The target was a Rieske domain-containing protein from Candidatus Curtissbacteria.

Target sequence: MPRVKVAFFNEIAEGGLKKVEAGGEPIALYKLGGQIYATSNTCTHEGCIIDENHQMHNDVVECTCHGSQFDIKTGAVILPPAIEPLKTYKTEVVGEEIYVEV

Starting nanobody (VHH), numbered sequentially along the chain: QLQLVETGGGLVKPGGSLRLSCVVSGFTVSDYAMAWVRQAPGKELEWVSTINQGRGRTYYEDSVRGRFTISTDNAKNTLYLQMSSLKPEDTAVYYCARYRFDEELKLAVFDPWGQGTQVTVSS

Predicted structure:
Amino acid sequence: MPRVKVAFFNEIAEGGLKKVEAGGEPIALYKLGGQIYATSNTCTHEGCIIDENHQMHNDVVECTCHGSQFDIKTGAVILPPAIEPLKTYKTEVVGEEIYVEV
Amino acid sequence: QLQLVETGGGLVKPGGSLRLSCVVSGFTVSDYAMAWVRQAPGKELEWVSTINQGRGRTYYEDSVRGRFTISTDNAKNTLYLQMSSLKPEDTAVYYCARYRFDEELKLAVFDPWGQGTQVTVSS
């Protein structure tokens, strides 16, 4: 079973972020425009914990430890010092529940 | 033609100070995130500091935080790095650079960057 229930849709504010765990992996969930996106919760620069050290800019998450920025939909590095993208995960909303594919 | 010119490097004793300057032409410094990076002899490039004027933020590599200050003078289109409490391990060539996301490569790149200025911290 690759899909894990991780949260309720209404637990995440629009434009906000929530940390969850699935398959032993720390995952950041984002709500933007009523859609749910998911990335690793660990910055690829030096392992900073994103949900504790972030600022949101629409579809970009800024890790505030060193200022790396990532696209929340693709994980792509928008701004260094990070050079590797964040891992992304498929999400599905069923009723009021959010599932993540691990 | 895009150009970044670093100046202000030199020889300084441990505990000393230097201010590096980066004069920018061909683009407006306040429109981009700008960085200082350095390369010590035999080492890989190391990110030092970023200023993102659009977000109102500055960031520093952990070993320089509290000792180095990144800033700009937008009227002169110039980026600065004020370095104090310098240590032998700060010895490197220092480059200023502009950040840019390359849509075709899907990577953040430094483009352009300068020729560098040598900083040597030695007794």

All structures and effects on binding described here were computed predictions, not measurements.

The first mutant, R55→N in CDR2, left predicted binding about the same. The starting nanobody could not be placed reliably on the target, so R55 had no contacts to compare. In the mutant, N55 formed a hydrogen bond to target E62, a reasonable pairing of amide and carboxylate, but this brought no clear advantage. The starting design remained the current lead.

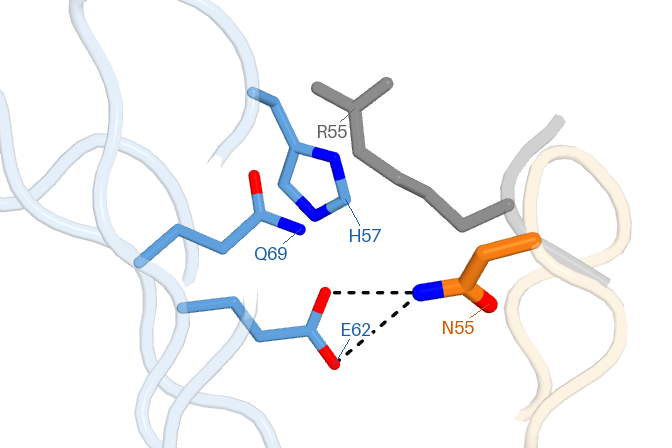
R55→N is shown near target H57, E62 and Q69, with the old side chain in gray, the new one in orange and target residues in blue. Only one of the repeated predictions is pictured each time, with dashes for its possible hydrogen bonds; the description keeps to bonds found in a majority of the models.

For the CDR3 mutant L107→N, the predicted strength of binding grew. Whereas the leucine-bearing design had no dependable pose, N107 lay against target V77 and hydrogen-bonded to the backbone of target V77 and I83. An amide can pair with exposed main-chain groups as leucine cannot, which probably helped to anchor CDR3 on this target loop. The mutant became the current lead.

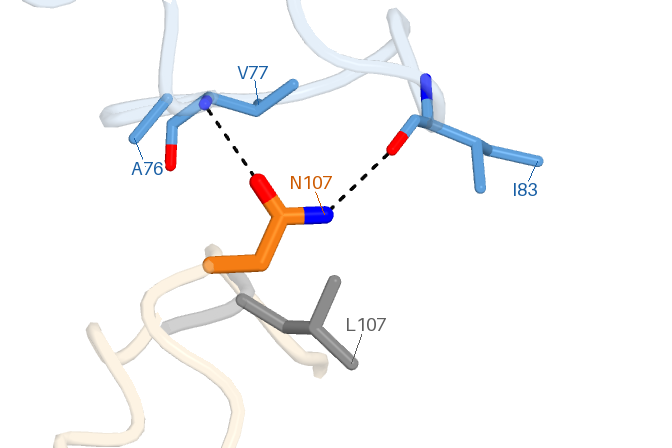
L107→N is shown with target A76, V77 and I83.

A108→V, at the adjacent CDR3 position, was predicted to make the nanobody a far looser binder than the current lead. A108 had formed a main-chain hydrogen bond with target V77 and nestled against target V77, L79 and P80. With valine, no reliable pose was obtained. The two backbones may have approached too closely to admit a β-branched side chain, and the substitution was discarded.

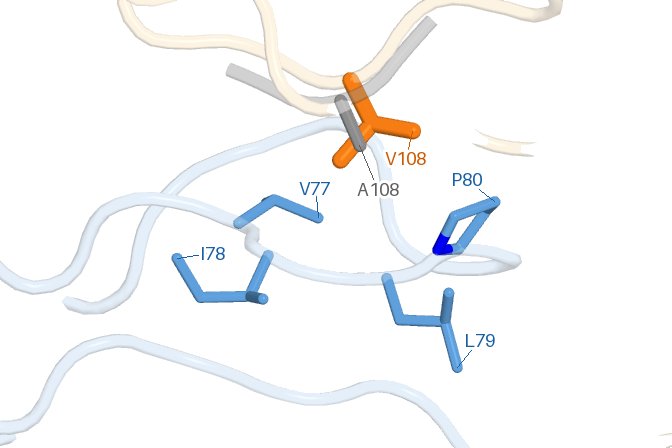
A108→V is shown with target V77, I78, L79 and P80.

With A108→G, predicted binding improved greatly. Glycine kept the main-chain hydrogen bond to target V77 while giving up the packing made by alanine. Elsewhere, binder N52 gained contact with target L79 and binder N107 with target P85, whereas binder A33 and Y59 lost contact with target L79 and T64, respectively. Together with the valine result, this suggested that even a methyl group hindered the seating of CDR3. G108 was carried forward.

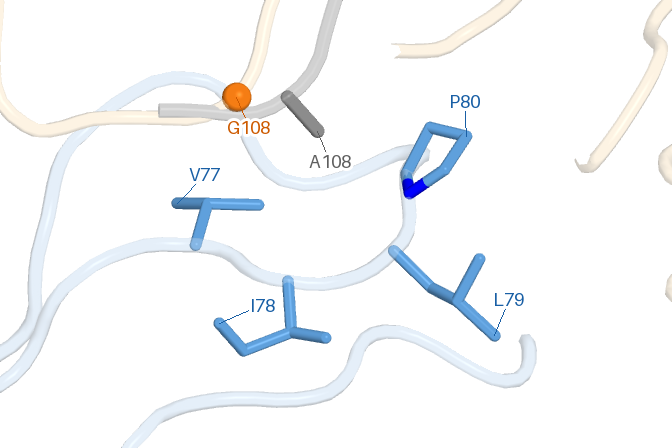
A108→G is shown with target V77, I78, L79 and P80.

For Y99→F in CDR3, the computed strength of binding rose. Y99 had rested on target I78, L79 and P80; phenylalanine preserved these contacts and also reached target V77. Binder F110 gained contact with target I83, while binder D62 lost its packing against target H66. Removing the hydroxyl while keeping the ring plausibly suited this nonpolar stretch of the target. F99 joined N107 and G108 in the current lead.

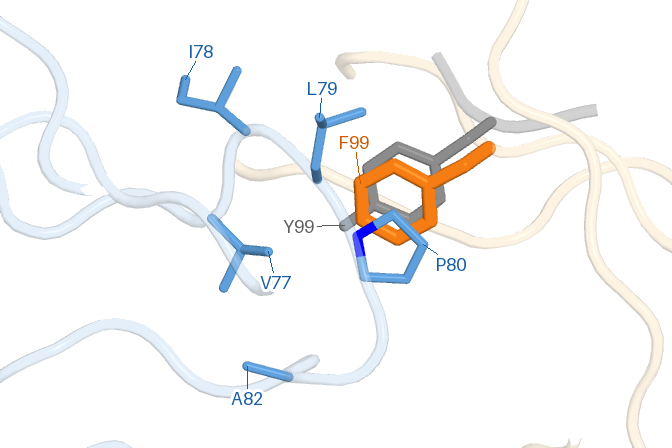
Y99→F is shown with target V77, I78, L79, P80 and A82.

N107→I was expected to yield a much looser binder than the current lead. The hydrogen bonds from N107 to the backbone of target V77 and I83 disappeared, and isoleucine only grazed target I83 and P85. Other contacts shifted, with binder R55 moving from target H57 to Q69 and binder W47 leaving target H45. Despite its hydrophobic neighbors, position 107 appeared to need a polar group that could engage the target backbone. N107 was retained.

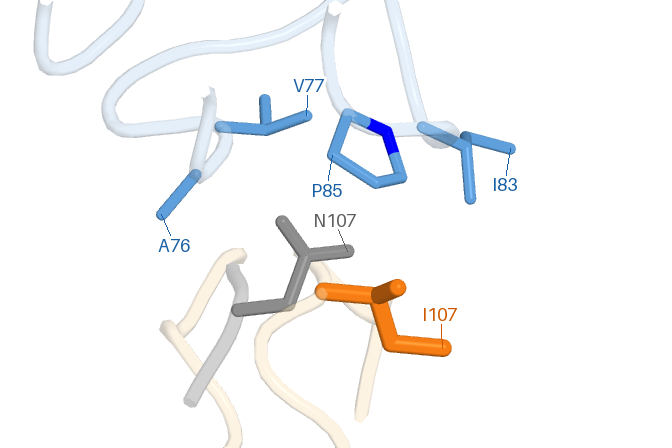
N107→I is shown with target A76, V77, I83 and P85.

With R55→T + F99→Q, in CDR2 and CDR3, predicted binding deteriorated sharply. R55 had packed against and hydrogen-bonded to target H57, which threonine scarcely reached. Q99 contacted target P80 and hydrogen-bonded to its backbone, but lacked the ring's contacts with target V77, I78 and L79. Binder N107 also lost its hold on target V77 and P85. Loss of aromatic packing was a plausible cause, although the two substitutions were not tested separately. Neither was kept.

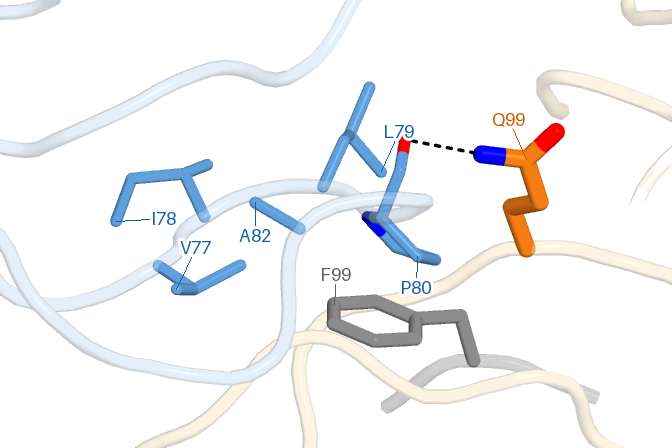
F99→Q is shown with target V77, I78, L79, P80 and A82.

For the G108→E mutant, the modelled strength of binding fell steeply. Glycine had hydrogen-bonded backbone to backbone with target V77, whereas the mutant could not be positioned with confidence. A long, charged side chain was probably hard to accommodate against this largely nonpolar loop, consistent with the preference for glycine over alanine and valine. G108 stayed in place.

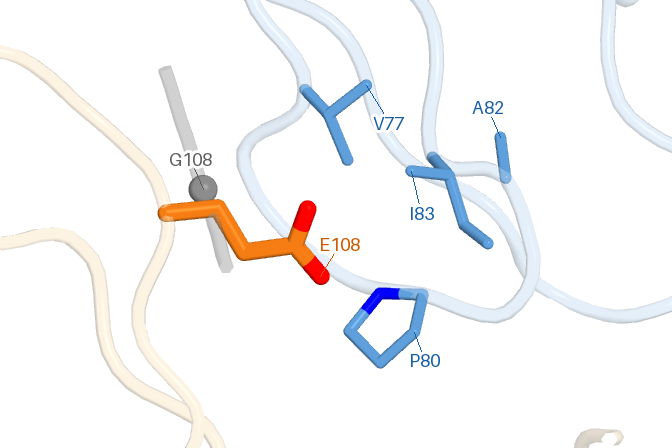
G108→E is shown with target V77, P80, A82 and I83.

F99→D + N107→L was predicted to loosen binding greatly relative to the current lead. The pair removed both the ring that covered target V77 through P80 and the amide that bonded to the backbone of target V77 and I83, and no trustworthy pose remained. A charge beside the hydrophobic patch and the loss of the polar anchor could each have contributed, but their shares could not be assigned. The mutant was set aside.

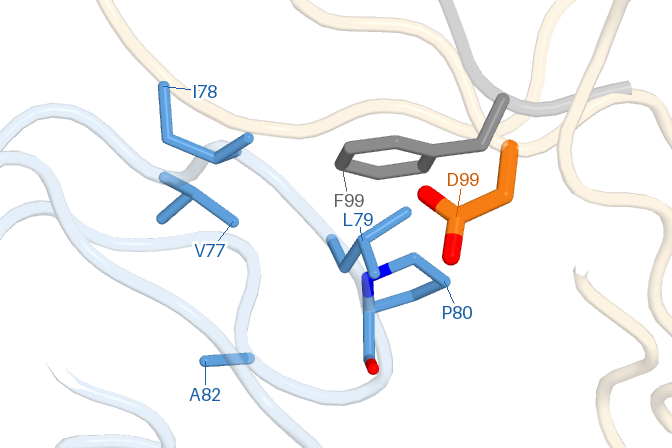
F99→D is shown with target V77, I78, L79, P80 and A82, with the mutant superimposed on the earlier design's pose.

With K106→P in CDR3, predicted binding deteriorated. Lysine and proline each made only glancing contact with target A76, so the contacts did not explain the result. Proline restricts the backbone and lacks an amide hydrogen, and it may have disturbed the loop immediately before binder N107 and G108. K106 was retained.

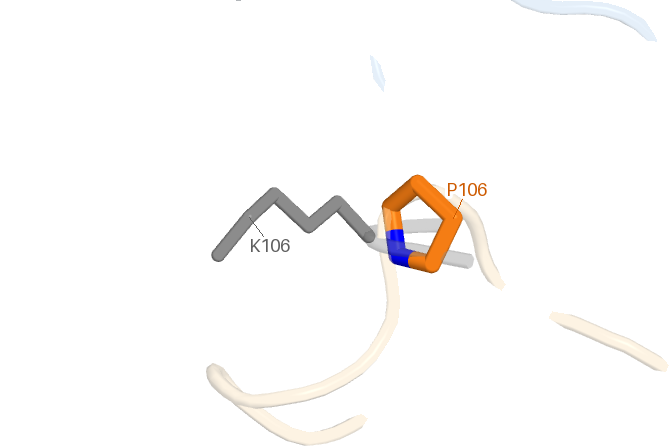
K106→P is shown with no target residue near enough to be drawn.

For N107→R, the predicted strength of binding shrank markedly. Arginine lay against target I83 and formed a salt bridge with target E84, but did not reproduce the hydrogen bonds from asparagine to the target backbone. The main-chain bond between binder G108 and target V77 was also lost. The longer side chain seemed to shift CDR3 out of register, at a cost that the new charge pair did not repay. The current lead was unchanged.

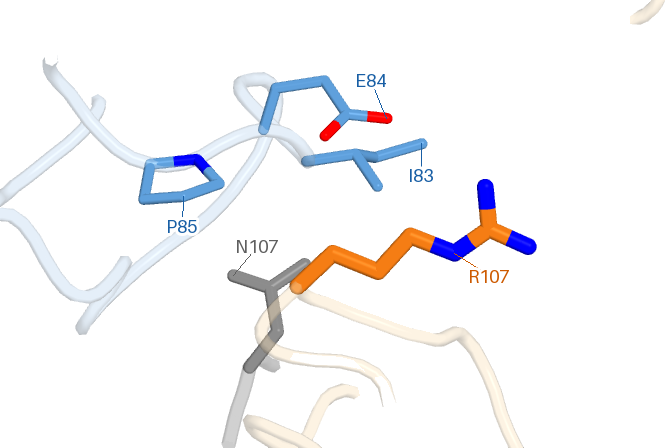
N107→R is shown with target I83, E84 and P85, with the previous binder superimposed on the new pose.

The CDR2 pair R57→I + Y59→H was predicted to make the nanobody neither appreciably tighter nor looser. The salt bridge from R57 to target E62 was lost, and isoleucine only brushed target Q69 and L79. H59 kept the tyrosine's contacts with target H66 and G67 but no longer engaged target E62. Binder T50 gained contact with target P80 as binder R55 left target H57. The interactions with target E62 thus appeared dispensable or readily offset. Neither substitution was adopted.

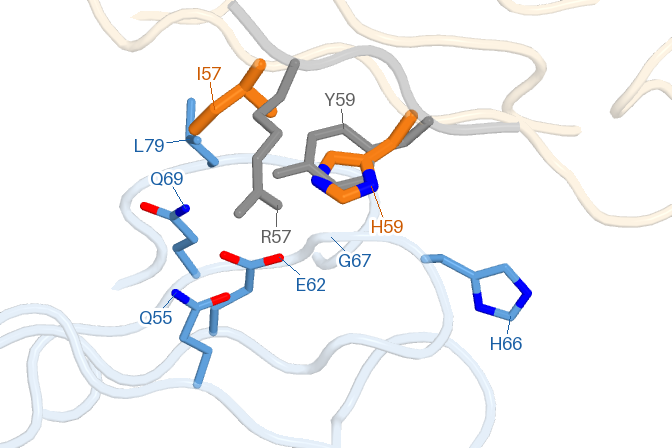
R57→I + Y59→H is shown with target Q55, E62, H66, G67, Q69 and L79.

With Y59→S, predicted binding held roughly steady. Tyrosine had hydrogen-bonded to target E62 and lain across target E62, H66 and G67; serine instead bonded to the backbone of target H66. Binder T50 again reached target P80, and binder R55 moved from target H57 to L79. Position 59 appeared to tolerate a much smaller polar residue, perhaps because neighboring contacts adjusted. Y59 remained in the current lead.

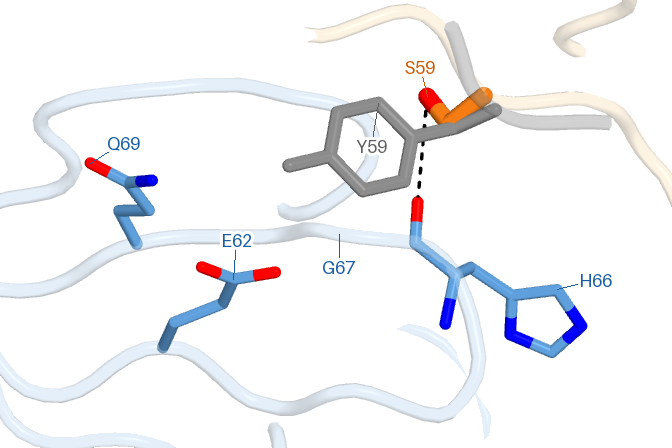
Y59→S is shown with target E62, H66, G67 and Q69.

For V29→L + R57→Q, in CDR1 and CDR2, the computed strength of binding grew. Position 29 made no persistent target contact with either side chain. At binder position 57, the salt bridge to target E62 gave way to a hydrogen bond to target Q69. Binder T50 gained packing against target L79 and P80, and binder Y59 against target L79, while binder W47 and F101 lost contact with target H45 and I78, respectively. A potentially repulsive approach of binder D62 to target E46 also disappeared. Closer seating of CDR2 on the hydrophobic loop may have explained the gain, but neither substitution could be credited alone. Both were carried forward.

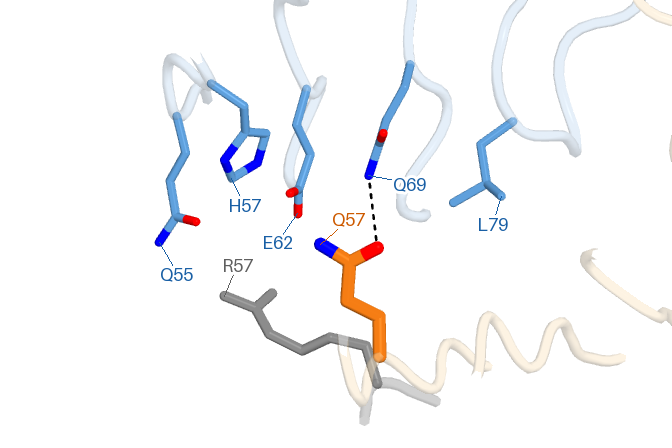
R57→Q is shown with target Q55, H57, E62, Q69 and L79.

N52→Q + Q57→H, both in CDR2, was expected to bind about as tightly as the current lead. Histidine at binder position 57 made no lasting target contact, forfeiting the hydrogen bond to target Q69. The longer Q52 bonded to that residue instead and preserved the contact of N52 with target L79, while binder R55 lost its packing against target H57. One amide may therefore have stood in for the other. The pair was not adopted.

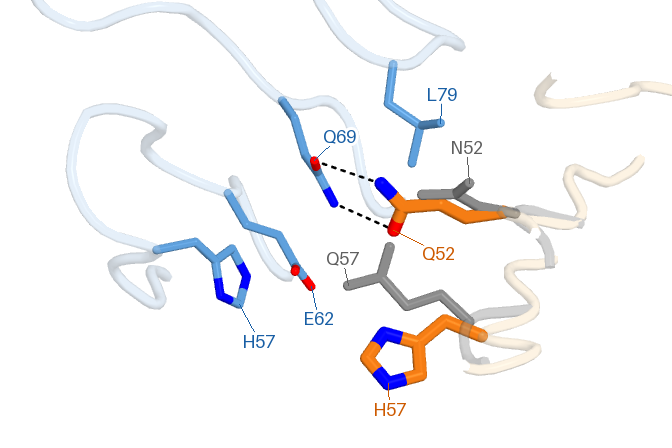
N52→Q + Q57→H is shown with target H57, E62, Q69 and L79.

With F110→V in CDR3, predicted binding deteriorated severely. Phenylalanine had spanned target P80 and I83, whereas valine reached only P80. Binder T50 and N52 also lost their packing on the target loop, although new contacts formed from binder A33, W47 and Y59 to target L79, H45 and T64, respectively. The smaller side chain was probably unable to cover the same hydrophobic surface and support the same seating. F110 was retained.

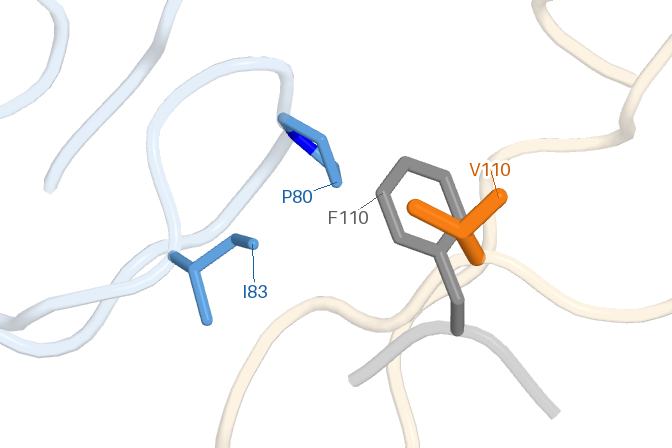
F110→V is shown with target P80 and I83.

For N107→A, the modelled strength of binding dropped far below that of the current lead. Alanine made only marginal contact with target I83, lacking both the hydrogen bonds to the backbone of target V77 and I83 and the packing against target V77 and P85. Binder F110 also lost contact with target I83. Because a small residue fared poorly here, as larger ones had, the missing amide was a likelier explanation than crowding. The substitution was discarded.

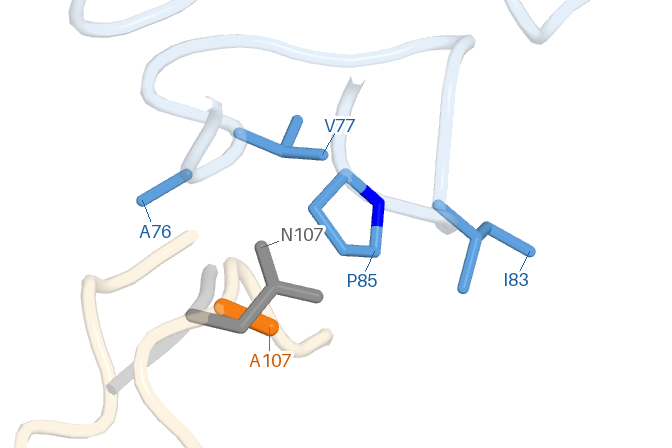
N107→A is shown with target A76, V77, I83 and P85.

The best design overall carried V29→L + R57→Q + Y99→F + L107→N + A108→G. It was predicted to bind far better than the starting nanobody, and its interface was modelled with confidence.

Final sequence: QLQLVETGGGLVKPGGSLRLSCVVSGFTLSDYAMAWVRQAPGKELEWVSTINQGRGQTYYEDSVRGRFTISTDNAKNTLYLQMSSLKPEDTAVYYCARFRFDEELKNGVFDPWGQGTQVTVSS

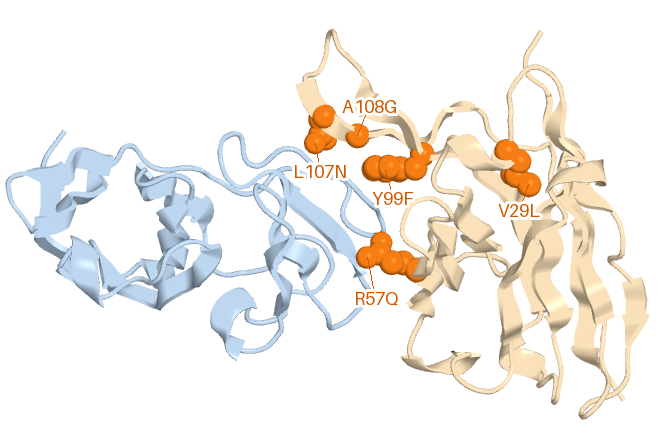
The whole final complex is shown with the target in pale blue, the binder in pale orange and the side chains that differ from the start as orange spheres.

Taken together, the predictions favored a binder whose CDR3 engaged both the backbone and the nonpolar side chains of the target loop from V77 to P85. Asparagine was preferred at binder position 107, where it bridged the backbone of target V77 and I83, and glycine at 108, where the two main chains met. Phenylalanine was favored at 99, over target V77 through P80, and at 110, across target P80 and I83. Around this core, binder T50, N52 and Y59 gathered on target L79, and framework W47 lay against target H66 and P81. The polar contacts of CDR2 were more forgiving: several replacements at binder positions 52, 55, 57 and 59 were tolerated, an amide at either 52 or 57 could reach target Q69, and a salt bridge to target E62 was not required.

The predictions disfavored aliphatic residues or arginine at binder position 107, added bulk or charge at 108, proline at 106 and the smaller valine at 110. Glutamine and aspartate at 99 also appeared best avoided, although each was tested only alongside another substitution.